Nanobody replacements against a Chryseobacterium activator of HSP90 ATPase

The target was the activator of HSP90 ATPase from Chryseobacterium, possibly one domain of it: MEPITIKITILEPLQKVWDYFYHPKHIMKWNFATPNWHCPKASIDFRVGGHFNYRMECRDKSYGYDFAGTIEEIREKEYVRTKLTDGRTVEVFFNELDPEMTEIVQIFEPEHKYSREMQRMAWYAILDRFHKHVENAK

The starting nanobody, numbered sequentially along its chain: QVQLVQSGGGLVQAGGSLRLSCAASVRISSFFAIGWYRQAPGKQRELVADIFYDGSTNYADSGKGRFTISRDNAKNTVYLQMNRLKPEDTAVYYCHAFLVNGGDADAWGQGTQVTVSS

In silico complex, binder last:
Amino acid sequence: MEPITIKITILEPLQKVWDYFYHPKHIMKWNFATPNWHCPKASIDFRVGGHFNYRMECRDKSYGYDFAGTIEEIREKEYVRTKLTDGRTVEVFFNELDPEMTEIVQIFEPEHKYSREMQRMAWYAILDRFHKHVENAK
Amino acid sequence: QVQLVQSGGGLVQAGGSLRLSCAASVRISSFFAIGWYRQAPGKQRELVADIFYDGSTNYADSGKGRFTISRDNAKNTVYLQMNRLKPEDTAVYYCHAFLVNGGDADAWGQGTQVTVSS
């Protein structure tokens, strides 16, 4: 399946963006697409071969699932590749545009189900929530 | 799991109208998007219309101007109003909900046949 690329520019230093993207206490604050969902639990063993698991739930408790996988490659403050439990690959690039501005490029394999555009929008909504989280934290 | 139960559909003459319904077992505001797909014999399943969690809509060209998607949050139901139906609209129509990115939280309705006679 052709990968989907999304990107966002964040007015924060690379180190902060990197740390907030992979720290569980921050992940729990941004890793959901819509206000009716939340991420009540996050764990990540941040090393090559490490496992991650982000618990995703509707706030009304009607449904939940685990977003999980294994880290395959880390290039510190540049790039992370993960493989999801269903075998799909996710790549995240961190580009320092200047000392106070970081670009994230996320490339993911869409699931086989319909609507590439719907998947792009949902993944972007999460990435945009991350963007707002990082810029609002002091 | 999330269940989607469809109703409506059936046989109608060209130029007629039908309203499809899709009732959800969870609040429809919990979906990132919910909408309608269709599959005609020998063809691939295609998007018809989506309504997103924020109320915005998206329509495929094939039904644009003739089809309207809407929702009733109180009844946990999404509707597809299909007007000025054509024989080429004949298909099985499927309700589809997309809950989150990552792909393991979606649901399909059981399908309902729409047949448009000339």
């Amino acid at each position: 399946m052709e990968p989907i690329t999304i990107k966002i520019t964040i007015l924060e230093p690379l180190q902060k963006v990197w740390d907030y993207f992979y720290h569980p206490k921050h992940i729990m604050k941004w890793n959901f697409a819509t206000p009716n969902w939340h991420c009540p639990k996050a764990s990540i063993d941040f090393r090559v071969g490490g496992h991650f698991n982000y618990r995703m739930e509707c706030r009304d408790k009607s449904y939940g699932y685990d977003f999980a996988g294994t880290i395959e490659e880390i290039r510190e403050k540049e790039y992370v590749r993960t493989k999801l439990t269903d075998g799909r690959t996710v790549e995240v690039f961190f580009n320092e545009l200047d000392p106070e501005m970081t670009e994230i490029v996320q490339i993911f394999e869409p699931e086989h189900k319909y609507s590439r555009e719907m998947q792009r929008m949902a993944w972007y909504a999460i990435l945009d929530r991350f963007h707002k989280h990082v810029e609002n934290a002091k | 799991q999330v269940q989607l139960v469809q109703s409506g559909g059936g046989l109608v003459q060209a130029g007629g109208s039908l309203r499809l319904s899709c009732a959800a077992s969870v609040r429809i505001s919990s979906f990132f998007a919910i909408g309608w797909y269709r599959q005609a014999p020998g063809k691939q399943r295609e998007l018809v219309a989506d309504i997103f969690y924020d109320g915005s809509t998206n329509y495929a060209d094939s039904g644009k101007g003739r089809f309207t998607i809407s929702r009733d949050n109180a009844k946990n139901t999404v509707y597809l109003q299909m007007n000025r139906l054509k024989p080429e609209d004949t298909a099985v129509y499927y309700c589809h909900a997309f809950l989150v990115n990552g792909g393991d939280a979606d649901a399909w309705g059981q399908g309902t046949q729409v047949t448009v006679s000339s």

Every structure and outcome here was computed, so the verdicts reflect predicted interface scores and not measured affinities.

1. The first round put asparagine in place of Arg27 and methionine in place of Phe32, both in CDR1. This design scored below the start, which remained the running best. Arg27 had only grazed the target's Asp60, whereas Phe32 had rested against its Ala33, Thr34, Met121 and Ala122. The variant could not be placed reliably, so losing the ring was only a plausible cause.

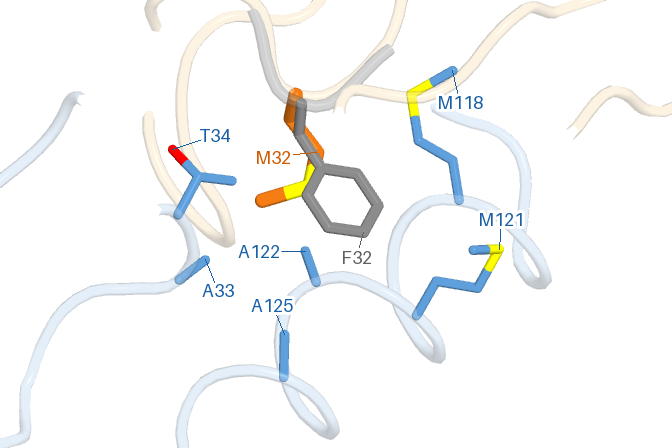
Methionine in place of Phe32 near target Ala33, Thr34, Met121 and Ala122, with the old side chain gray, the new one orange and target residues blue. Here and below, any dashes link polar atoms that lie close in one sampled model; the description keeps to bonds found in a majority of the models.

2. In CDR3, isoleucine in place of Gly103 and leucine in place of Ala105 left the score about level, and neither was kept. Ile103 reached the target's Tyr65 and Phe67, where glycine had made no lasting contact. Leu105 retained alanine's contact with target Tyr63 and added Tyr65. The contacts did not explain why this extra hydrophobic packing earned nothing.

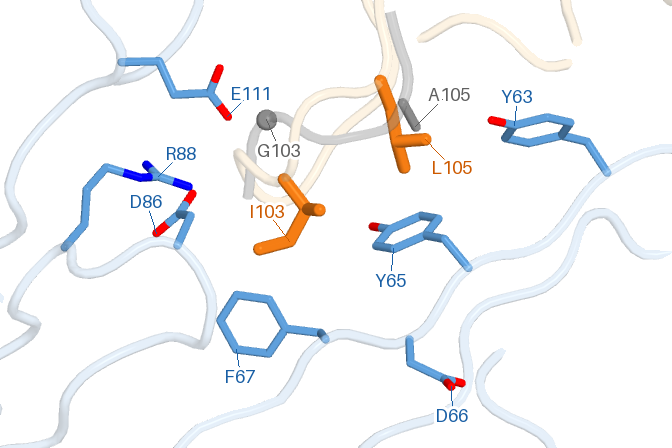
Isoleucine in place of Gly103 and leucine in place of Ala105, with target Tyr63, Tyr65 and Phe67.

3. With arginine in place of Ser29 in CDR1 and tyrosine in place of Phe52 in CDR2, predicted binding was essentially unchanged, and the start stood. Position 29 still hydrogen-bonded to target Asn36 through its backbone, which needs no particular side chain. Tyr52 lay against target Met121, as phenylalanine had. A salt bridge from Arg27 to target Asp60 also appeared, without evident benefit.

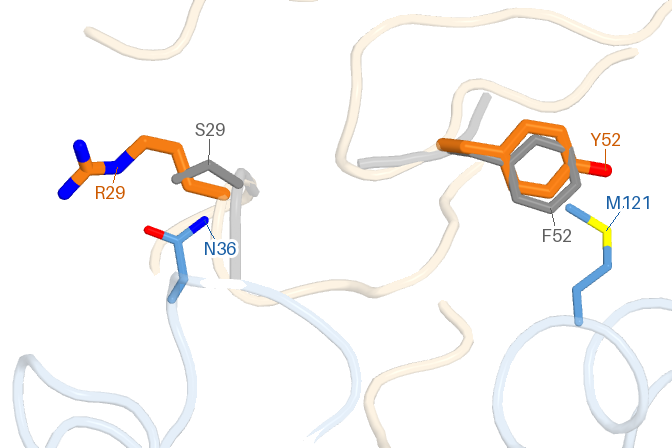
Arginine in place of Ser29 and tyrosine in place of Phe52, with target Asn36 and Met121.

4. Next came valine in place of Phe32 and glutamate in place of Asp106, in CDR3. The pair was inferior by the score and was dropped. No dependable complex emerged. Asp106 had scarcely met the target's Lys113, and glutamate preserved its charge, so suspicion fell again on position 32, where valine could hardly cover the same surface as a ring.

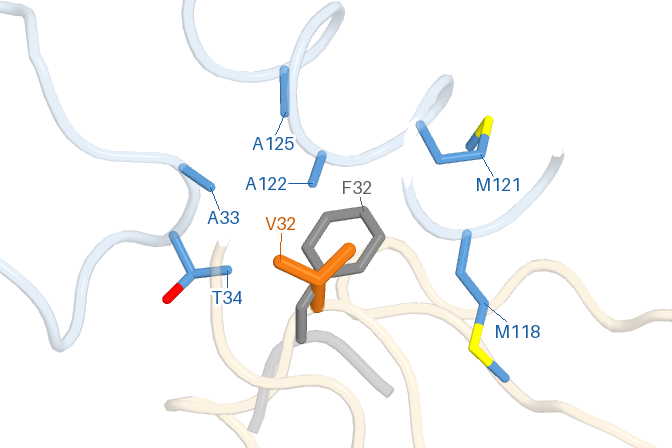
Valine in place of Phe32, with target Ala33, Thr34, Met121 and Ala122.

5. Serine in place of Val26, in CDR1, and isoleucine in place of Phe52 gave a design predicted to bind more weakly, and it was set aside. Its position on the target was uncertain. Val26 had merely brushed target Ser62, while Phe52 had leaned on target Met121. Methionine packs well against aromatic faces, which might explain why tyrosine had been tolerated there and isoleucine apparently was not.

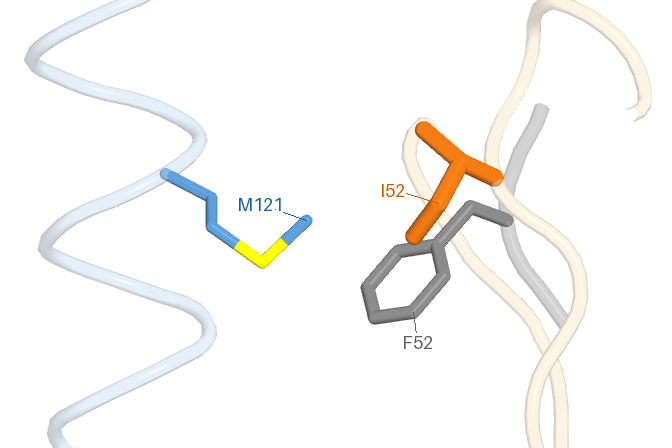
Isoleucine in place of Phe52, with target Met121.

6. This round tried tyrosine in place of Phe32 and tryptophan in place of Asp106. The result roughly tied with the start and was not adopted. Tyr32 kept the old ring's contacts, added target Met118 and hydrogen-bonded to the backbone of target Met121. Trp106 settled against the target's Glu111 and Tyr114. Together with rounds 1 and 4, this suggested that the ring at 32 mattered more than these additions.

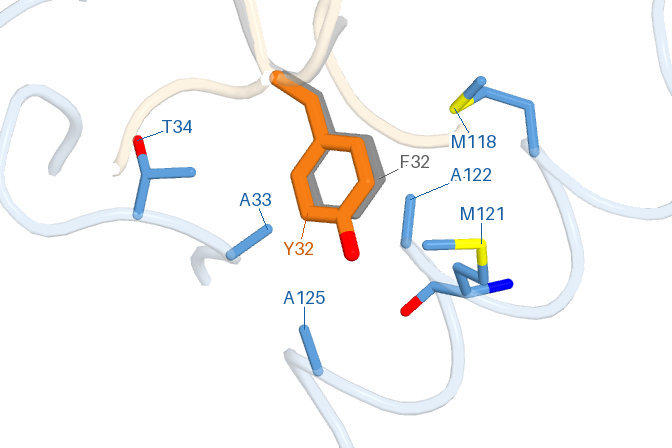
Tyrosine in place of Phe32, with target Ala33, Thr34, Met118, Met121 and Ala122.

7. Lysine in place of Gly103 and serine in place of Asp104, both in CDR3, scored above the start and became the running best. Asp104 had barely reached the target's Glu111, a like charge. Ser104 hydrogen-bonded to that glutamate through both side chain and backbone, and met target Tyr114 with packing and a backbone hydrogen bond. Lys103 only skimmed the target's Asp86, Arg88 and Glu111. A less negative loop probably suited these acidic neighbors, though neither replacement was tested alone.

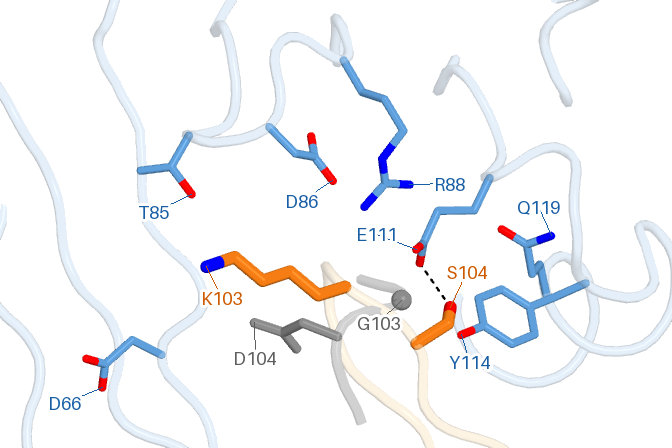
Lysine in place of Gly103 and serine in place of Asp104, with target Asp86, Arg88, Glu111 and Tyr114.

8. Glutamate in place of Arg27 and phenylalanine in place of Leu99, in CDR3, made no real difference to the score and were not retained. Glu27 brought a like charge up against target Asp60. Phe99 kept leucine's contact with target Trp37 but lost Tyr63. Tolerance of the charge reversal suggested that position 27 contributed little.

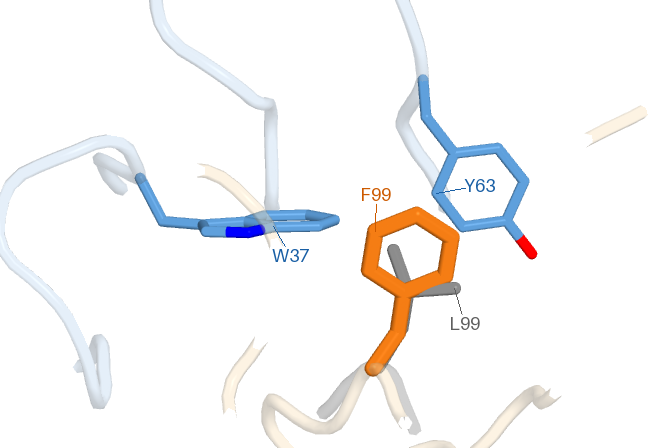
Phenylalanine in place of Leu99, with target Trp37 and Tyr63.

9. Two CDR3 replacements followed, leucine in place of Val100 and phenylalanine in place of Ser104. They scored below the running best and were discarded. Val100 had by then been resting on target Ala122, but Leu100 lay against target Ala33 and made a backbone hydrogen bond to target Tyr65. Phe104 kept the backbone bonds to the target's Glu111 and Tyr114 but had no hydroxyl to offer Glu111. Either that loss or the added bulk could have been responsible.

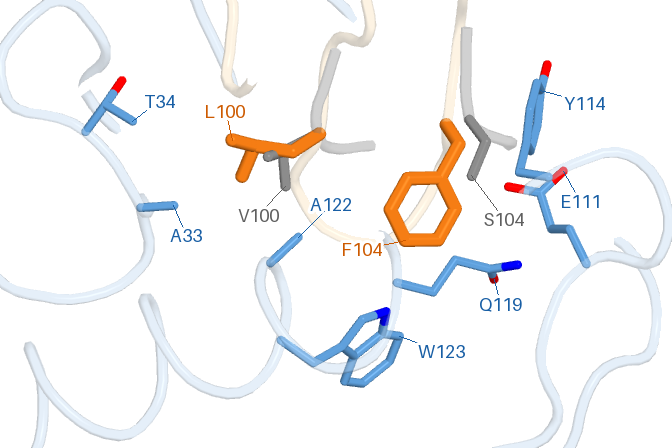
Leucine in place of Val100 and phenylalanine in place of Ser104, with target Ala33, Glu111, Tyr114 and Ala122.

10. With methionine in place of both Phe98 and Val100 in CDR3, the design was predicted to bind far more weakly, and the running best held. No trustworthy arrangement was found. Phe98 had been packed against the target's Tyr114 and Met118, and Val100 against its Ala122. A flexible chain may have been a poor substitute for the ring, and a longer residue at 100 may have crowded the loop.

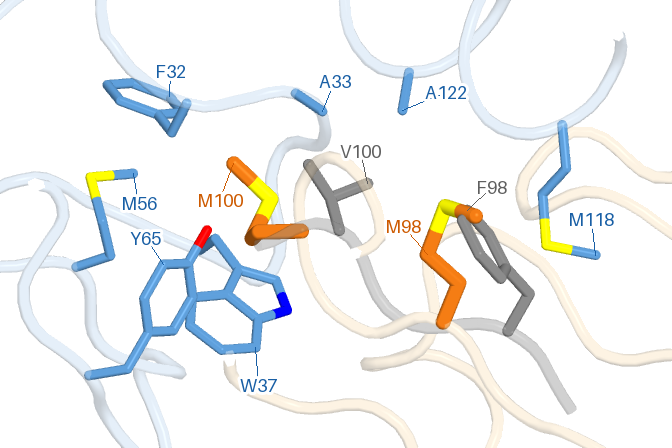
Methionine in place of Phe98 and Val100, with target Trp37, Met118 and Ala122.

11. Tyrosine in place of both Val26 and Lys103 proved inferior by the score and was not carried forward. Tyr26 added target Tyr63 to valine's contact with Ser62. Tyr103, unlike the loosely engaged lysine, packed against the target's Phe67 and Asp86 and hydrogen-bonded to its Thr85. However, Gly102 lost its backbone bond to target Arg88, and Ser104 its packing on target Tyr114. The new contacts seemed to come at their neighbors' expense.

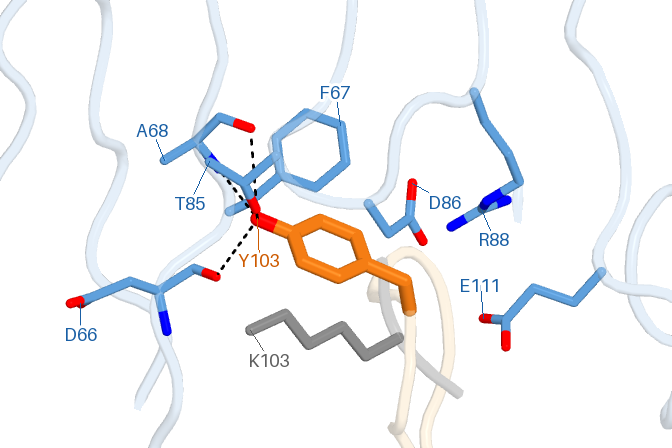
Tyrosine in place of Lys103, with target Phe67, Thr85, Asp86 and Arg88.

12. A single replacement, lysine in place of Gly102 in CDR3, was predicted to bind more tightly and became the running best. The backbone hydrogen bond to target Arg88 survived, and the new side chain lay against the target's Phe67, Trp123 and Ile126. Binder Asn101 also picked up target Trp37. With such hydrophobic partners, the gain probably came from lysine's long hydrocarbon stem filling space that glycine had left empty.

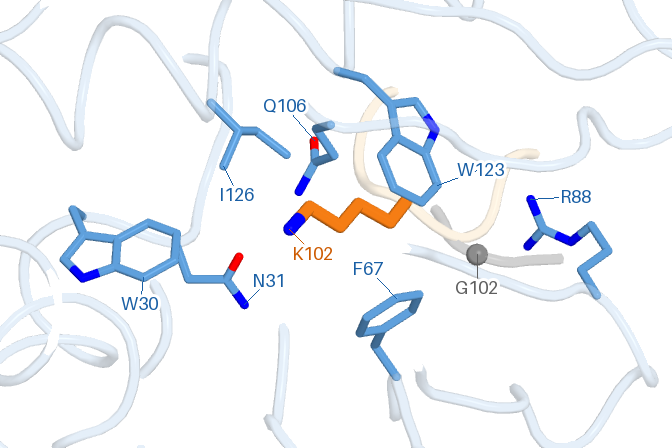
Lysine in place of Gly102, with target Phe67, Arg88, Trp123 and Ile126.

13. Then came tyrosine in place of Lys102 and histidine in place of Ala105. The pair was superior by the score, and both were kept. Tyr102 preserved lysine's contacts, extended to the target's Met56 and Asn31, and hydrogen-bonded to the latter. His105 packed against target Tyr63, which alanine had by then hardly reached, while Ser104 lost its backbone bond to target Tyr114. A ring with a polar tip seemed well suited to the largely hydrophobic pocket around 102, although histidine may have shared the credit.

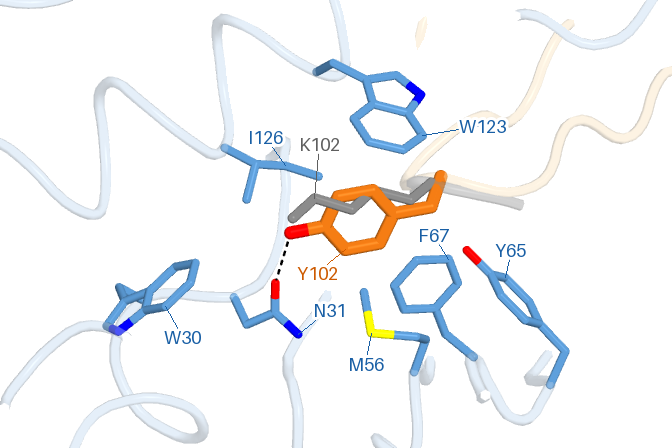
Tyrosine in place of Lys102, with target Asn31, Met56, Phe67, Trp123 and Ile126.

14. Glycine in place of both Val100 and Asn101 scored above the running best and succeeded it. Position 100 now only grazed target Ala122. Position 101 gave up packing on the target's Trp37 and Met56 and a hydrogen bond to the backbone of its Ala33, but its own backbone bonded to target Trp123. Elsewhere, Ser104 regained its backbone bond to target Tyr114 and Arg27 bridged to target Asp60, while a few other contacts lapsed. Glycine's small size and flexibility may have let the loop settle, consistent with the poorer showing of leucine and methionine at 100.

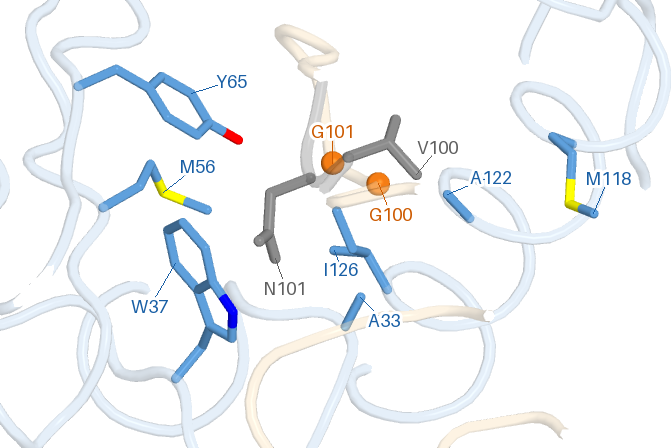
Glycine in place of Val100 and Asn101, with target Ala33, Trp37, Met56 and Ala122.

15. Histidine in place of Tyr53, in CDR2, and methionine in place of Phe98 scored far below the running best and were dropped. His53 kept target Thr34 but lost Pro35, and Met98 kept target Met118 but lost Tyr114. Ser104's backbone bond to that tyrosine also disappeared. New contacts, including a salt bridge from Asp106 to target Lys113, apparently could not make up for the lost ring packing.

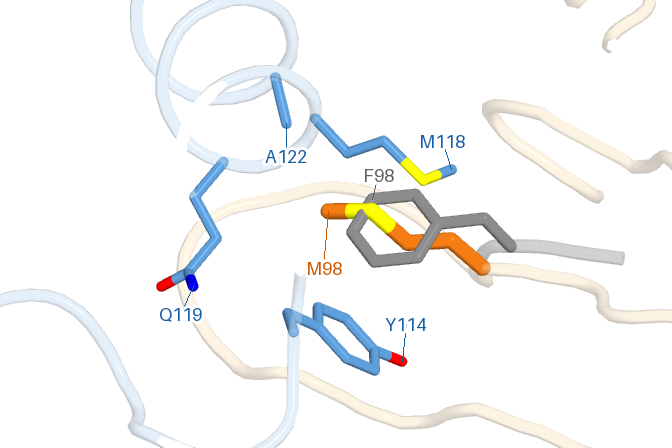
Methionine in place of Phe98, with target Tyr114 and Met118.

16. Asparagine in place of Tyr53 and aspartate in place of Tyr102 gave much weaker predicted binding, leaving the running best unchanged. The complex could not be modelled with confidence. The pair removed one ring from the target's Thr34 and Pro35 and another from the pocket at its Phe67, Trp123 and Ile126. A short, charged side chain would be expected to suit that pocket poorly.

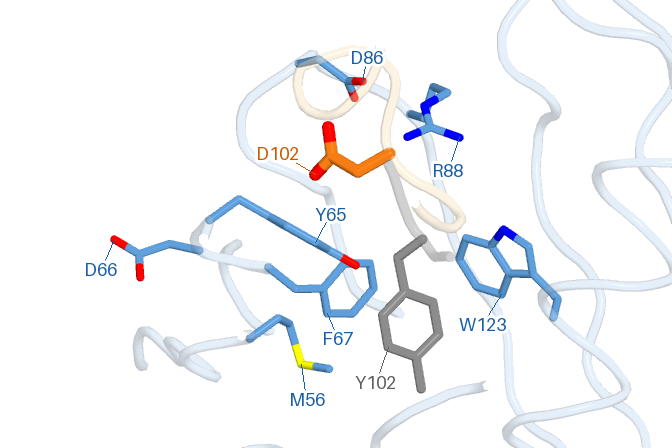
Aspartate in place of Tyr102, with target Met56, Phe67, Arg88 and Trp123.

17. With lysine in place of Arg27 and valine in place of Phe98, the design was inferior by the score and was not kept. Lys27 lost arginine's salt bridge to target Asp60. Val98 no longer reached target Tyr114 and only brushed Met118. Since an earlier design had tolerated even glutamate at 27, the missing ring at 98 seemed the likelier cause.

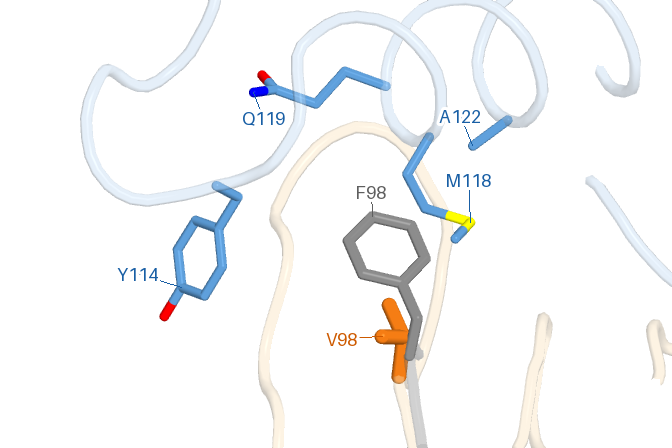
Valine in place of Phe98, with target Tyr114 and Met118.

18. Leucine in place of Tyr53 and serine in place of Tyr102 scored far lower than the running best, and neither was adopted. There was no reliable structure to inspect. Leucine offered no flat face for target Pro35, and serine was presumably too short to fill the pocket or reach target Asn31. As in round 16, the effects of the two lost tyrosines could not be separated.

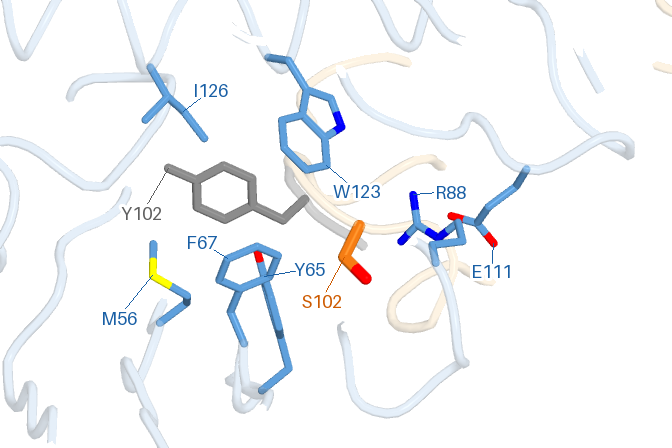
Serine in place of Tyr102, with target Met56, Phe67, Trp123 and Ile126.

The best design overall came from round 14. It scored far above the start, had a confidently predicted interface, and differed only in CDR3, with Gly100, Gly101, Tyr102, Lys103, Ser104 and His105.

Its sequence: QVQLVQSGGGLVQAGGSLRLSCAASVRISSFFAIGWYRQAPGKQRELVADIFYDGSTNYADSGKGRFTISRDNAKNTVYLQMNRLKPEDTAVYYCHAFLGGYKSHDAWGQGTQVTVSS

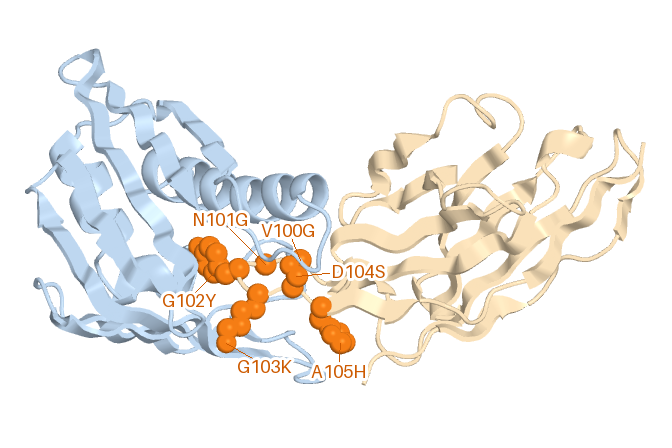
The whole final complex, with the target pale blue, the binder pale orange and side chains that differ from the start as orange spheres.

For this target, the predictions favored aromatic binder residues along the helical stretch from Met118 to Ala125 and the nearby loops. Phenylalanine or tyrosine served at 32, against target Thr34, Met121 and Ala122, and at 52, against Met121. Tyr53 covered the target's Thr34 and Pro35, and Phe98 its Tyr114 and Met118. The clearest single gain came from filling the target's Phe67, Trp123 and Ile126 pocket from position 102, where the best design carried a tyrosine that also bonded to Asn31.

Around that anchor, the predictions favored glycines at 100 and 101, lysine at 103, a small hydrogen-bonding residue at 104 facing target Glu111, and histidine at 105 against target Tyr63, though all arrived in pairs. They argued against giving up the rings at 32, 52, 53 and 98, placing short polar residues at 102, or adding bulk at 100 and 104. Extra contacts alone did not reliably improve predicted binding.